Designing an antibody Fv against a Thermogemmatispora tetratricopeptide repeat protein

The target is a tetratricopeptide repeat protein from Thermogemmatispora sp.: QIGIPQIICNILYEYGFVYLEQERFELAEKAFNEMLSFIPEGGQDLIALAQYGLARVAAAKGQLNQALSLARASAKVLELVGYRYAKEVRNWLRSICQD

The starting Fv, with its heavy chain (HC) and light chain (LC) each numbered sequentially: VH: QVQLQQSDAELVKPGASVKISCKASGYDLTEGLLHWVKQKPEQGLEWIGYIYPLTGTTKYNEKFKGKATLTADKSSSTAYMQLNSLTSEDSAVYFCKMNGFSYWGQGTTLTVSS VL: DIVMTQSQKFMSTSLGNRVSVTCKASQNIGNNVAWFQQKPGQSPKTLIYSASSRQSGVPDRFTGSGSGTDFTLTINNVQSEDLAEYFCQQTYNPPRTFGGGTKLEIK

This is the structural model for those sequences.
Amino acid sequence: QIGIPQIICNILYEYGFVYLEQERFELAEKAFNEMLSFIPEGGQDLIALAQYGLARVAAAKGQLNQALSLARASAKVLELVGYRYAKEVRNWLRSICQD
Amino acid sequence: QVQLQQSDAELVKPGASVKISCKASGYDLTEGLLHWVKQKPEQGLEWIGYIYPLTGTTKYNEKFKGKATLTADKSSSTAYMQLNSLTSEDSAVYFCKMNGFSYWGQGTTLTVSS
Amino acid sequence: DIVMTQSQKFMSTSLGNRVSVTCKASQNIGNNVAWFQQKPGQSPKTLIYSASSRQSGVPDRFTGSGSGTDFTLTINNVQSEDLAEYFCQQTYNPPRTFGGGTKLEIK
């Protein structure tokens, strides 16, 4: 029972990326937004993961300004909490700003 | 020095609408969910819903769907809650708060009086 | 909706004592409880999240414990500034319901 909302968030996160891979962007967006409903008080890492997922959806839909805003917010939080994913988010952020 | 500054107390008539603001300073709105909470004397605290200010995504307590509408303006660092079709049951103090931090707004007292 | 019950509406204690405020959930919610302090005439302040994690800036004399359905906020070495009402809130599933509150008085 401990961490059930955390588990739900992790599952939604993984499904969001599966939907992204399938190019089912509205389903991906729905999954990442649903994560927000289960984020507990003090769940800054989960907020940052949802932000990254939403950034990926925004980029896939051609909404680059929104994608940049979301990815920067995500990376900032993950670096503050010391998560290994901060580098992944920053690398992705660079790839969409190429250039 | 993070602050959530809410708008001033309101005295309104039944049937009217009101829009309560919550302005953040010293804090990046993109780092959390902003929640709204109702407090009536003797009835305690009720969670109204949240907004994620960066995207405008909202979630409402079913009891407040149709009553409350949550919005945010990222450029002014301000979140808003509009309350519609006011009745005496809406008279309360309303708070905004950020997820993951101790900071609550100072509260906005709404009085609905005929 | 998950009902959060704080069975003691009022508690009295003396400076320096240890006091425990309890909260019971109507179903298993893991560790998904937050605790808030509201001093007279003030807005609430977040003390504890995830049952036992202290929010930044909260003195270490405030501790949270419990999991499942039974949760406790313990105040060690009670100070005069701890005169307040204390609320629990479940953060497991919307709507994020609150307990009814416990008012702490200092004799």

Every structure and every change in binding described here is a computer prediction, not a measurement.

1. Q: What does HC N99Q do together with LC R96W? A: Computed binding goes down, and the starting design remains the parent, the one on which new swaps are made. In CDR-H3, HC Gln99 keeps the asparagine's hydrogen bond to the target backbone at Pro40 and also reaches Ile39. In CDR-L3, LC Arg96 bonds to the backbone of target Ser37 and Ile39, whereas tryptophan only rests against Ser37, as HC Lys59 now does too. Losing the arginine's bonds may be the cost, but this variant cannot separate the swaps.

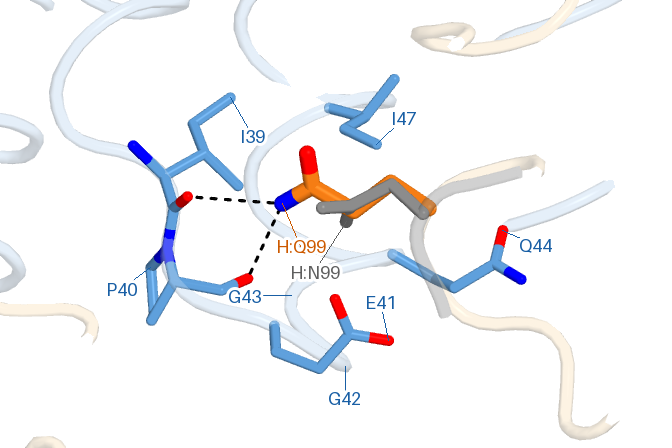
HC N99Q near target Ile39, Pro40 and Glu41, with the old side chain in gray, the new one in orange and target residues in blue. Only one of the repeated predictions is pictured each time, with dashes for its possible hydrogen bonds; the text goes by what most predictions agree on, which may be fewer bonds.

2. Q: How does HC N99K fare on its own? A: Computed binding drops sharply, so the parent stays. The model finds no reliable bound arrangement, leaving no new contacts to compare with the asparagine's bond to target Pro40. Lysine might seem a natural partner for nearby target Glu41, but HC Lys97 already pairs with it, and another positive charge may be hard to accommodate.

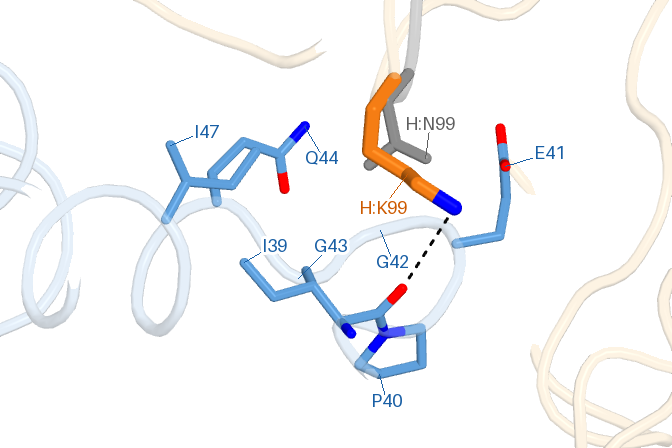
HC N99K beside the target stretch from Ile39 to Gln44.

3. Q: What happens with LC Y92W, a larger ring in CDR-L3? A: Computed binding holds about level, and the swap is not kept. The tyrosine lies against Ile4 and Pro5 in a target helix. Tryptophan covers the same residues and extends to target Gly3, but the extra reach brings no clear benefit.

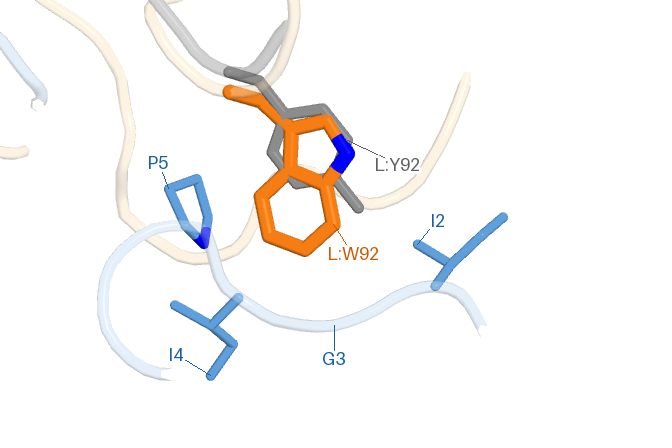
LC Y92W with target Gly3, Ile4 and Pro5.

4. Q: What about HC E31P with LC S50Q? A: There is little change in computed binding, and the parent stands. In CDR-H1, proline gives up the glutamate's salt bridge to target Lys76, and its backbone bonds to target Gln51 instead of Gln44. In CDR-L2, the serine only grazes target Glu41, while glutamine settles against Pro40. HC Lys74 and the backbone of HC Leu54 also gain hydrogen bonds to target Gln66, so gains and losses may cancel.

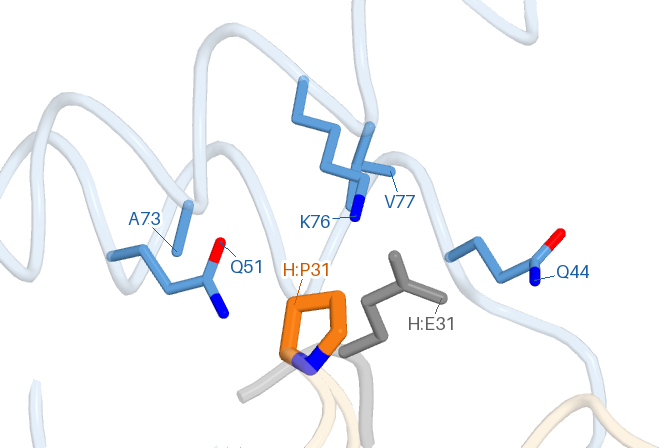
HC E31P among target Gln44, Gln51 and Lys76.

5. Q: What is the effect of LC R96Y? A: It sends computed binding far down and is discarded. The complex can no longer be modelled with confidence. A plausible reading is that a rigid, neutral ring cannot reproduce the bonds that arginine's long, flexible side chain donates to the backbone of target Ser37 and Ile39.

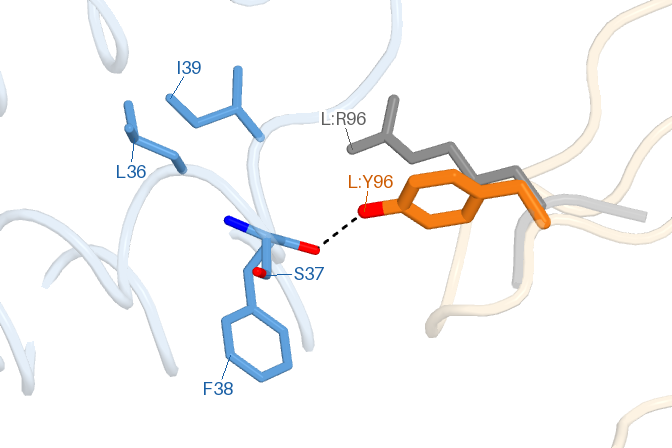
LC R96Y next to target Ser37, Phe38 and Ile39.

6. Q: What does removing a hydroxyl with LC Y92F do? A: Computed binding is essentially unchanged, and the parent keeps its tyrosine. Phenylalanine sits against target Ile4 and Pro5 just as tyrosine does. Since tryptophan also behaves alike, this nonpolar patch seems content with an aromatic ring, with or without a polar group.

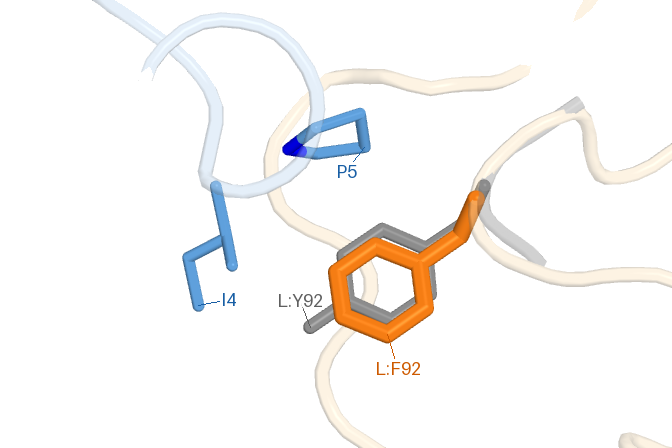
LC Y92F with target Ile4 and Pro5.

7. Q: How does HC D28S/K59F compare with the parent? A: The two are about even in computed binding, so neither swap carries forward. HC position 28, in CDR-H1, has no lasting contact with the target as aspartate or serine. In CDR-H2, HC Phe59 leans on target Ser37, which the lysine only brushes. The HC Gly100 backbone gains a hydrogen bond to target Gln44 while HC Tyr50 loses its bond to the target Ser37 side chain, apparently an even trade.

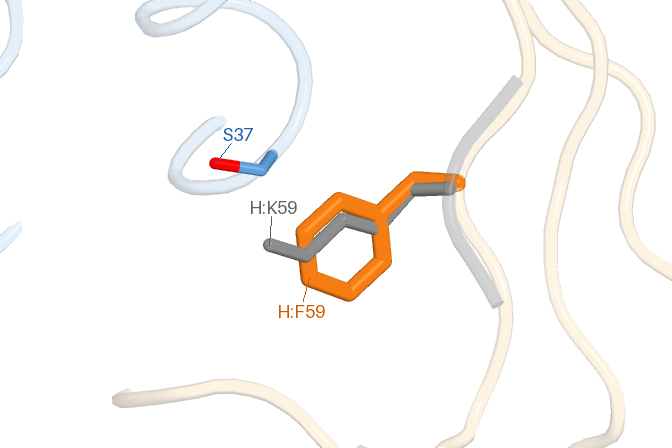
HC K59F beside target Ser37.

8. Q: What comes of pairing HC L33W with LC S50K? A: Computed binding falls steeply, and both swaps are dropped. In the parent, HC Leu33 of CDR-H1 nestles against target Leu36, and LC Ser50 is at the fringe of target Glu41. The variant yields no trustworthy complex. Tryptophan may be too bulky for the leucine's place, although the lysine could also contribute.

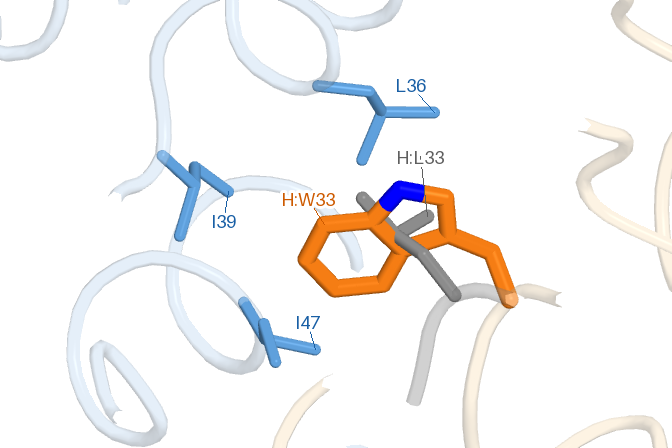
HC L33W with target Leu36, Ile39 and Ile47.

9. Q: And HC Y52K, in CDR-H2? A: A large fall in computed binding leaves the parent in place. The tyrosine does double duty, fitting against target Leu36, Gln51 and Leu70 while hydrogen bonding to Gln51. The lysine variant cannot be placed reliably, perhaps because it removes the broad ring and brings a charge between nonpolar leucines.

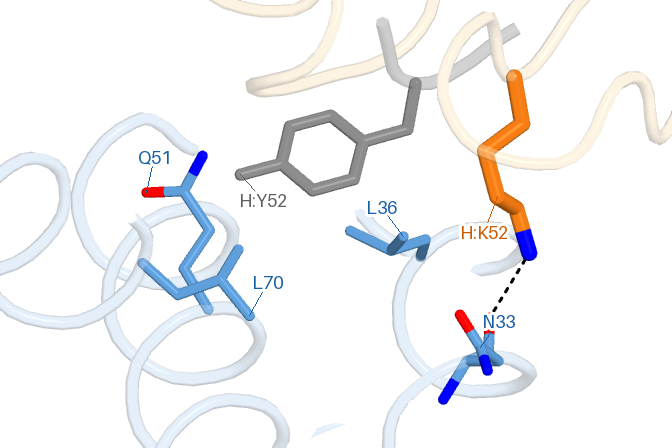
HC Y52K among target Leu36, Gln51 and Leu70.

10. Q: What does HC T57S/N99Q do? A: Computed binding goes up, and this variant becomes the parent. In CDR-H2, HC Ser57 keeps the hydrogen bond to target Asn33 but sheds the threonine's close fit against Asn33 and Leu36. The longer HC Gln99 bonds to the target backbone at Ile39 as well as Pro40, and lies along Glu41. Elsewhere, HC Leu54 gains a backbone bond to target Gln66, HC Lys59 meets target Ser37, and the backbones of HC Gly100 and target Glu41 link up. HC Tyr50 loses its bond to the target Ser37 side chain, and LC Ala34 parts from target Glu41. Glutamine's reach is an appealing explanation, and would point to LC R96W as the problem in variant 1, but neither swap is tested alone here.

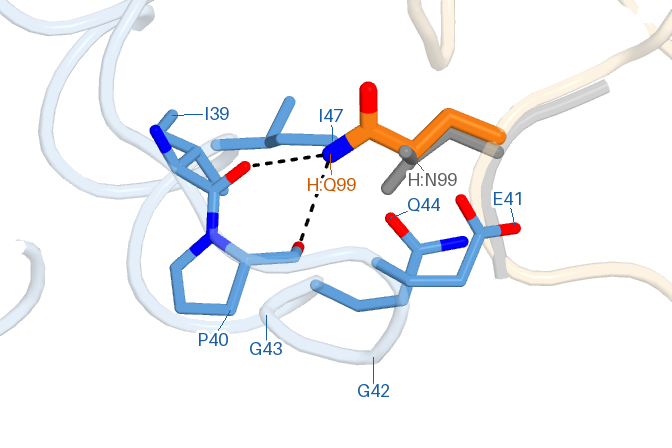
HC N99Q alongside target Ile39, Pro40 and Glu41.

11. Q: How does the new parent respond to HC Y50V/G100A? A: Its computed binding decreases, so the pair is set aside. HC Tyr50 of CDR-H2 covers target Leu36 and Ser37 and bonds to the Ser37 backbone, while the short valine makes no stable contact. In CDR-H3, alanine loses the glycine's backbone bonds to target Glu41 and only skims Gln44. The links from HC Leu54 to target Gln66 and HC Thr55 to target Leu70 also go. Either swap could be responsible.

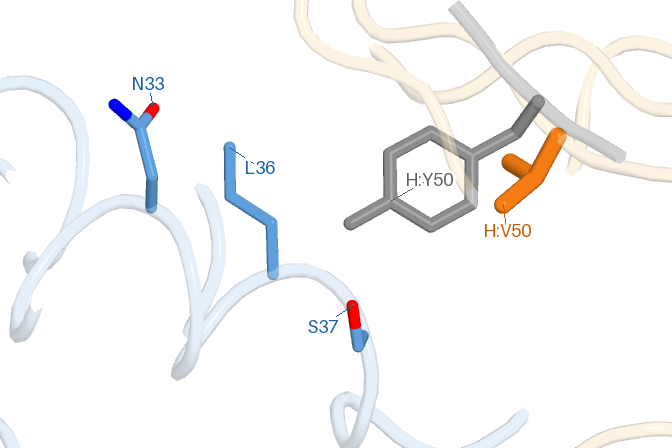
HC Y50V near target Asn33, Leu36 and Ser37.

12. Q: What follows from HC G32Y/Y52W? A: Computed binding plunges, and the parent is retained. HC Gly32 of CDR-H1 lies just within reach of target Ile47 and Gln51, and HC Tyr52 already bonds to that glutamine. Enlarging both may overfill the area, but without a dependable model of this complex, crowding is only a guess.

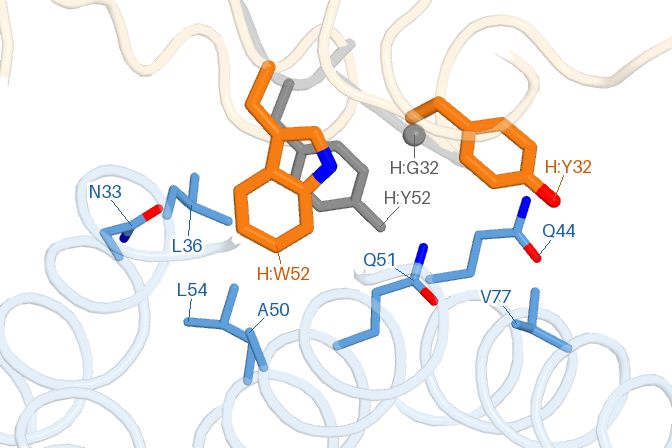
HC G32Y/Y52W with target Leu36, Gln51 and Leu54.

13. Q: What does HC L33F do by itself? A: Computed binding goes down a long way, so the leucine stays. No convincing complex emerges to show what becomes of its contact with target Leu36. Taken with the tryptophan in variant 8, this suggests a space that suits a branched aliphatic side chain and has little room for a ring.

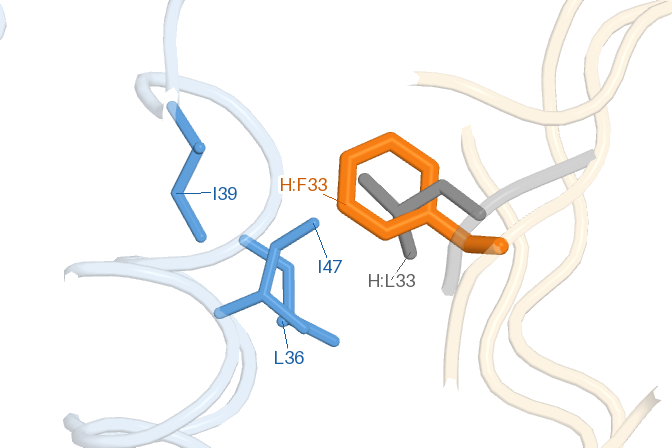
HC L33F near target Leu36, Ile39 and Ile47.

14. Q: What about LC N93L, in CDR-L3? A: Computed binding hardly moves, and the swap is left behind. Leucine makes a nonpolar contact with target Phe38, which the asparagine scarcely reaches. Meanwhile the bond between the backbones of HC Gly100 and target Glu41 disappears, possibly offsetting the gain.

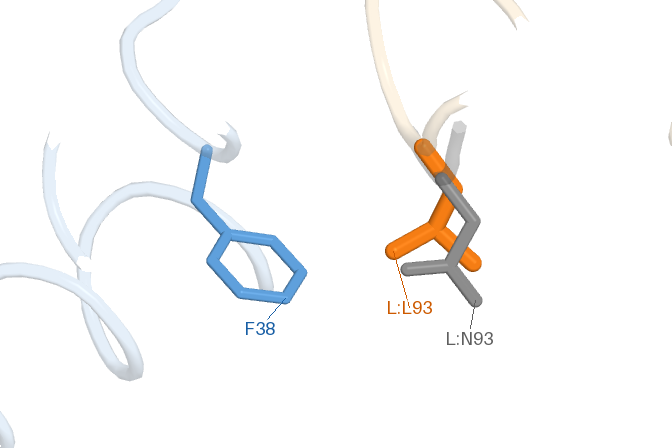
LC N93L beside target Phe38.

15. Q: How does HC L54A/G100A turn out? A: It lowers computed binding, and the parent is unchanged. In CDR-H2, HC Ala54 keeps the backbone bond to target Gln66 but loses the leucine's contact with Ser69 and Leu70. HC Ala100 bonds through its backbone to target Gln44 instead of Glu41. Both variants containing HC G100A lose ground, which casts suspicion on it, though each also trims a contacting side chain.

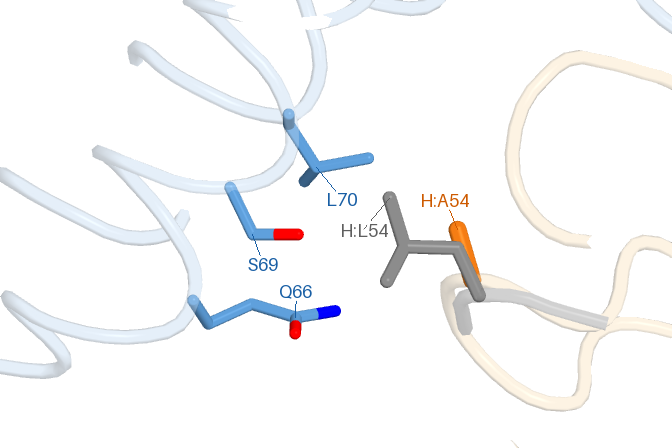
HC L54A with target Gln66, Ser69 and Leu70.

16. Q: What happens when LC T91D puts an acid in CDR-L3? A: Computed binding rises sharply, making this the new parent. The threonine has only a glancing contact with target Pro5, whereas aspartate sits against target Pro40 and hydrogen bonds to the Glu41 backbone. LC Arg96 gains a salt bridge to target Glu41, although the backbone-to-backbone bond from HC Gly100 to that residue is lost. An acid near a glutamate sounds unfavorable, but a carboxylate is a good acceptor for a backbone NH, and it may also help position the loop for the arginine.

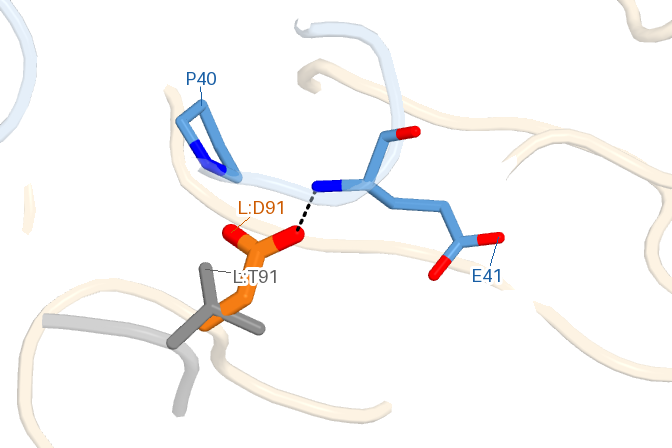
LC T91D next to target Pro40 and Glu41.

17. Q: What does LC R96W do alone on this parent? A: Computed binding declines, and the arginine is kept. Tryptophan lies against target Phe38 but forfeits the bond to the Ile39 backbone and the salt bridge to Glu41. New contacts from HC Gln99 to target Ile47 and LC Ala34 to target Glu41 do not make up the difference. As variants 1 and 5 suggest, polar bonds seem to matter more here than aromatic surface.

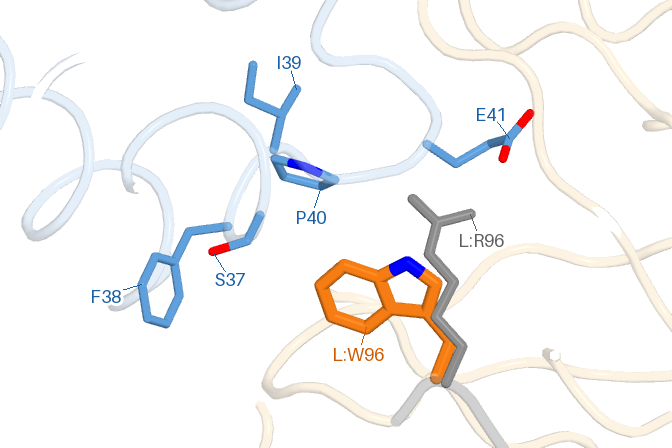
LC R96W with target Phe38, Ile39 and Glu41.

18. Q: What is the effect of restoring threonine with HC S57T? A: Computed binding stays about the same, and the parent keeps its serine. In this parent, HC Ser57 is only loosely in touch with target Asn33 and Leu36. Threonine fits against Asn33 and hydrogen bonds to it, while HC Thr55 loses contact with target Leu70. The tie hints that HC N99Q drives the gain in variant 10, though the background now differs.

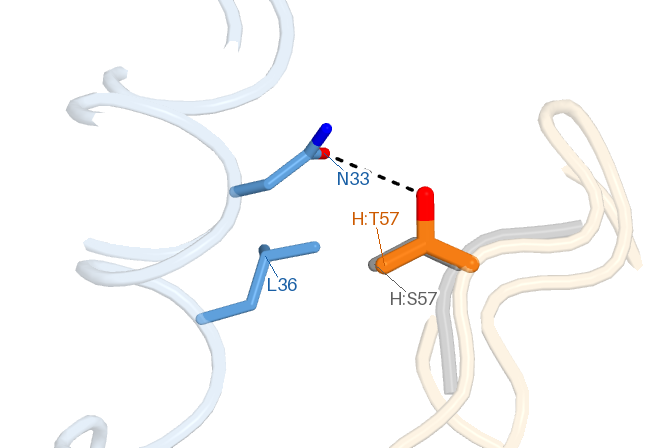
HC S57T near target Asn33 and Leu36.

The best design overall is variant 16, which carries HC T57S/N99Q and LC T91D. Its computed binding is far above that of the starting Fv, and its interface is predicted with confidence.

Its sequence: VH: QVQLQQSDAELVKPGASVKISCKASGYDLTEGLLHWVKQKPEQGLEWIGYIYPLTGSTKYNEKFKGKATLTADKSSSTAYMQLNSLTSEDSAVYFCKMQGFSYWGQGTTLTVSS VL: DIVMTQSQKFMSTSLGNRVSVTCKASQNIGNNVAWFQQKPGQSPKTLIYSASSRQSGVPDRFTGSGSGTDFTLTINNVQSEDLAEYFCQQDYNPPRTFGGGTKLEIK

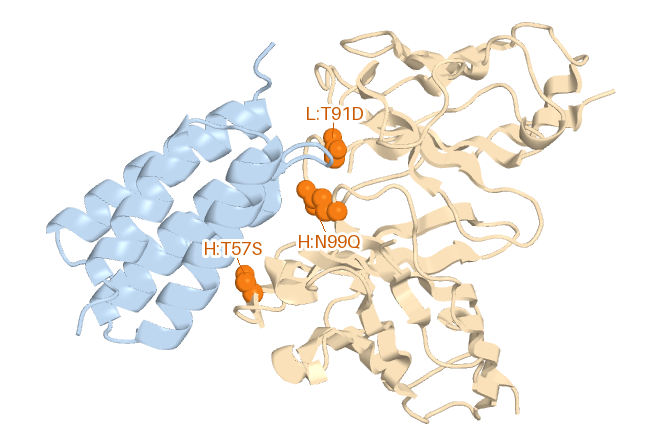
The whole final complex, with the target in pale blue, the binder in pale orange and the side chains that differ from the start as orange spheres.

So what does this target want from a binder? The predictions favor, above all, a polar grip on its loop from Ile39 to Gly42. Aspartate at LC 91 and glutamine at HC 99 bond to the loop's backbone, as does LC Arg96, which also joins HC Lys97 in pairing with the charge of target Glu41. Glycine looks the safer choice at HC 100, where its backbone bonds to that same glutamate.

On the target's helices, the predictions favor well-fitted, mostly nonpolar side chains around Leu36 and Leu70: leucine at HC 33 and tyrosine at HC 52, with less direct evidence for HC Tyr50 and HC Leu54. Any of the three aromatics tried at LC 92 serves for target Ile4 and Pro5, and HC 57 accepts serine or threonine. Extra nonpolar contact from HC 59 or LC 93 brings no clear predicted gain.

The swaps to avoid, by these predictions, are aromatic rings at HC 33 or LC 96 and lysine at HC 52 or HC 99. Enlarging HC 32 and HC 52 together is also disfavored, as is shrinking HC 50 or HC 54 alongside an alanine at HC 100.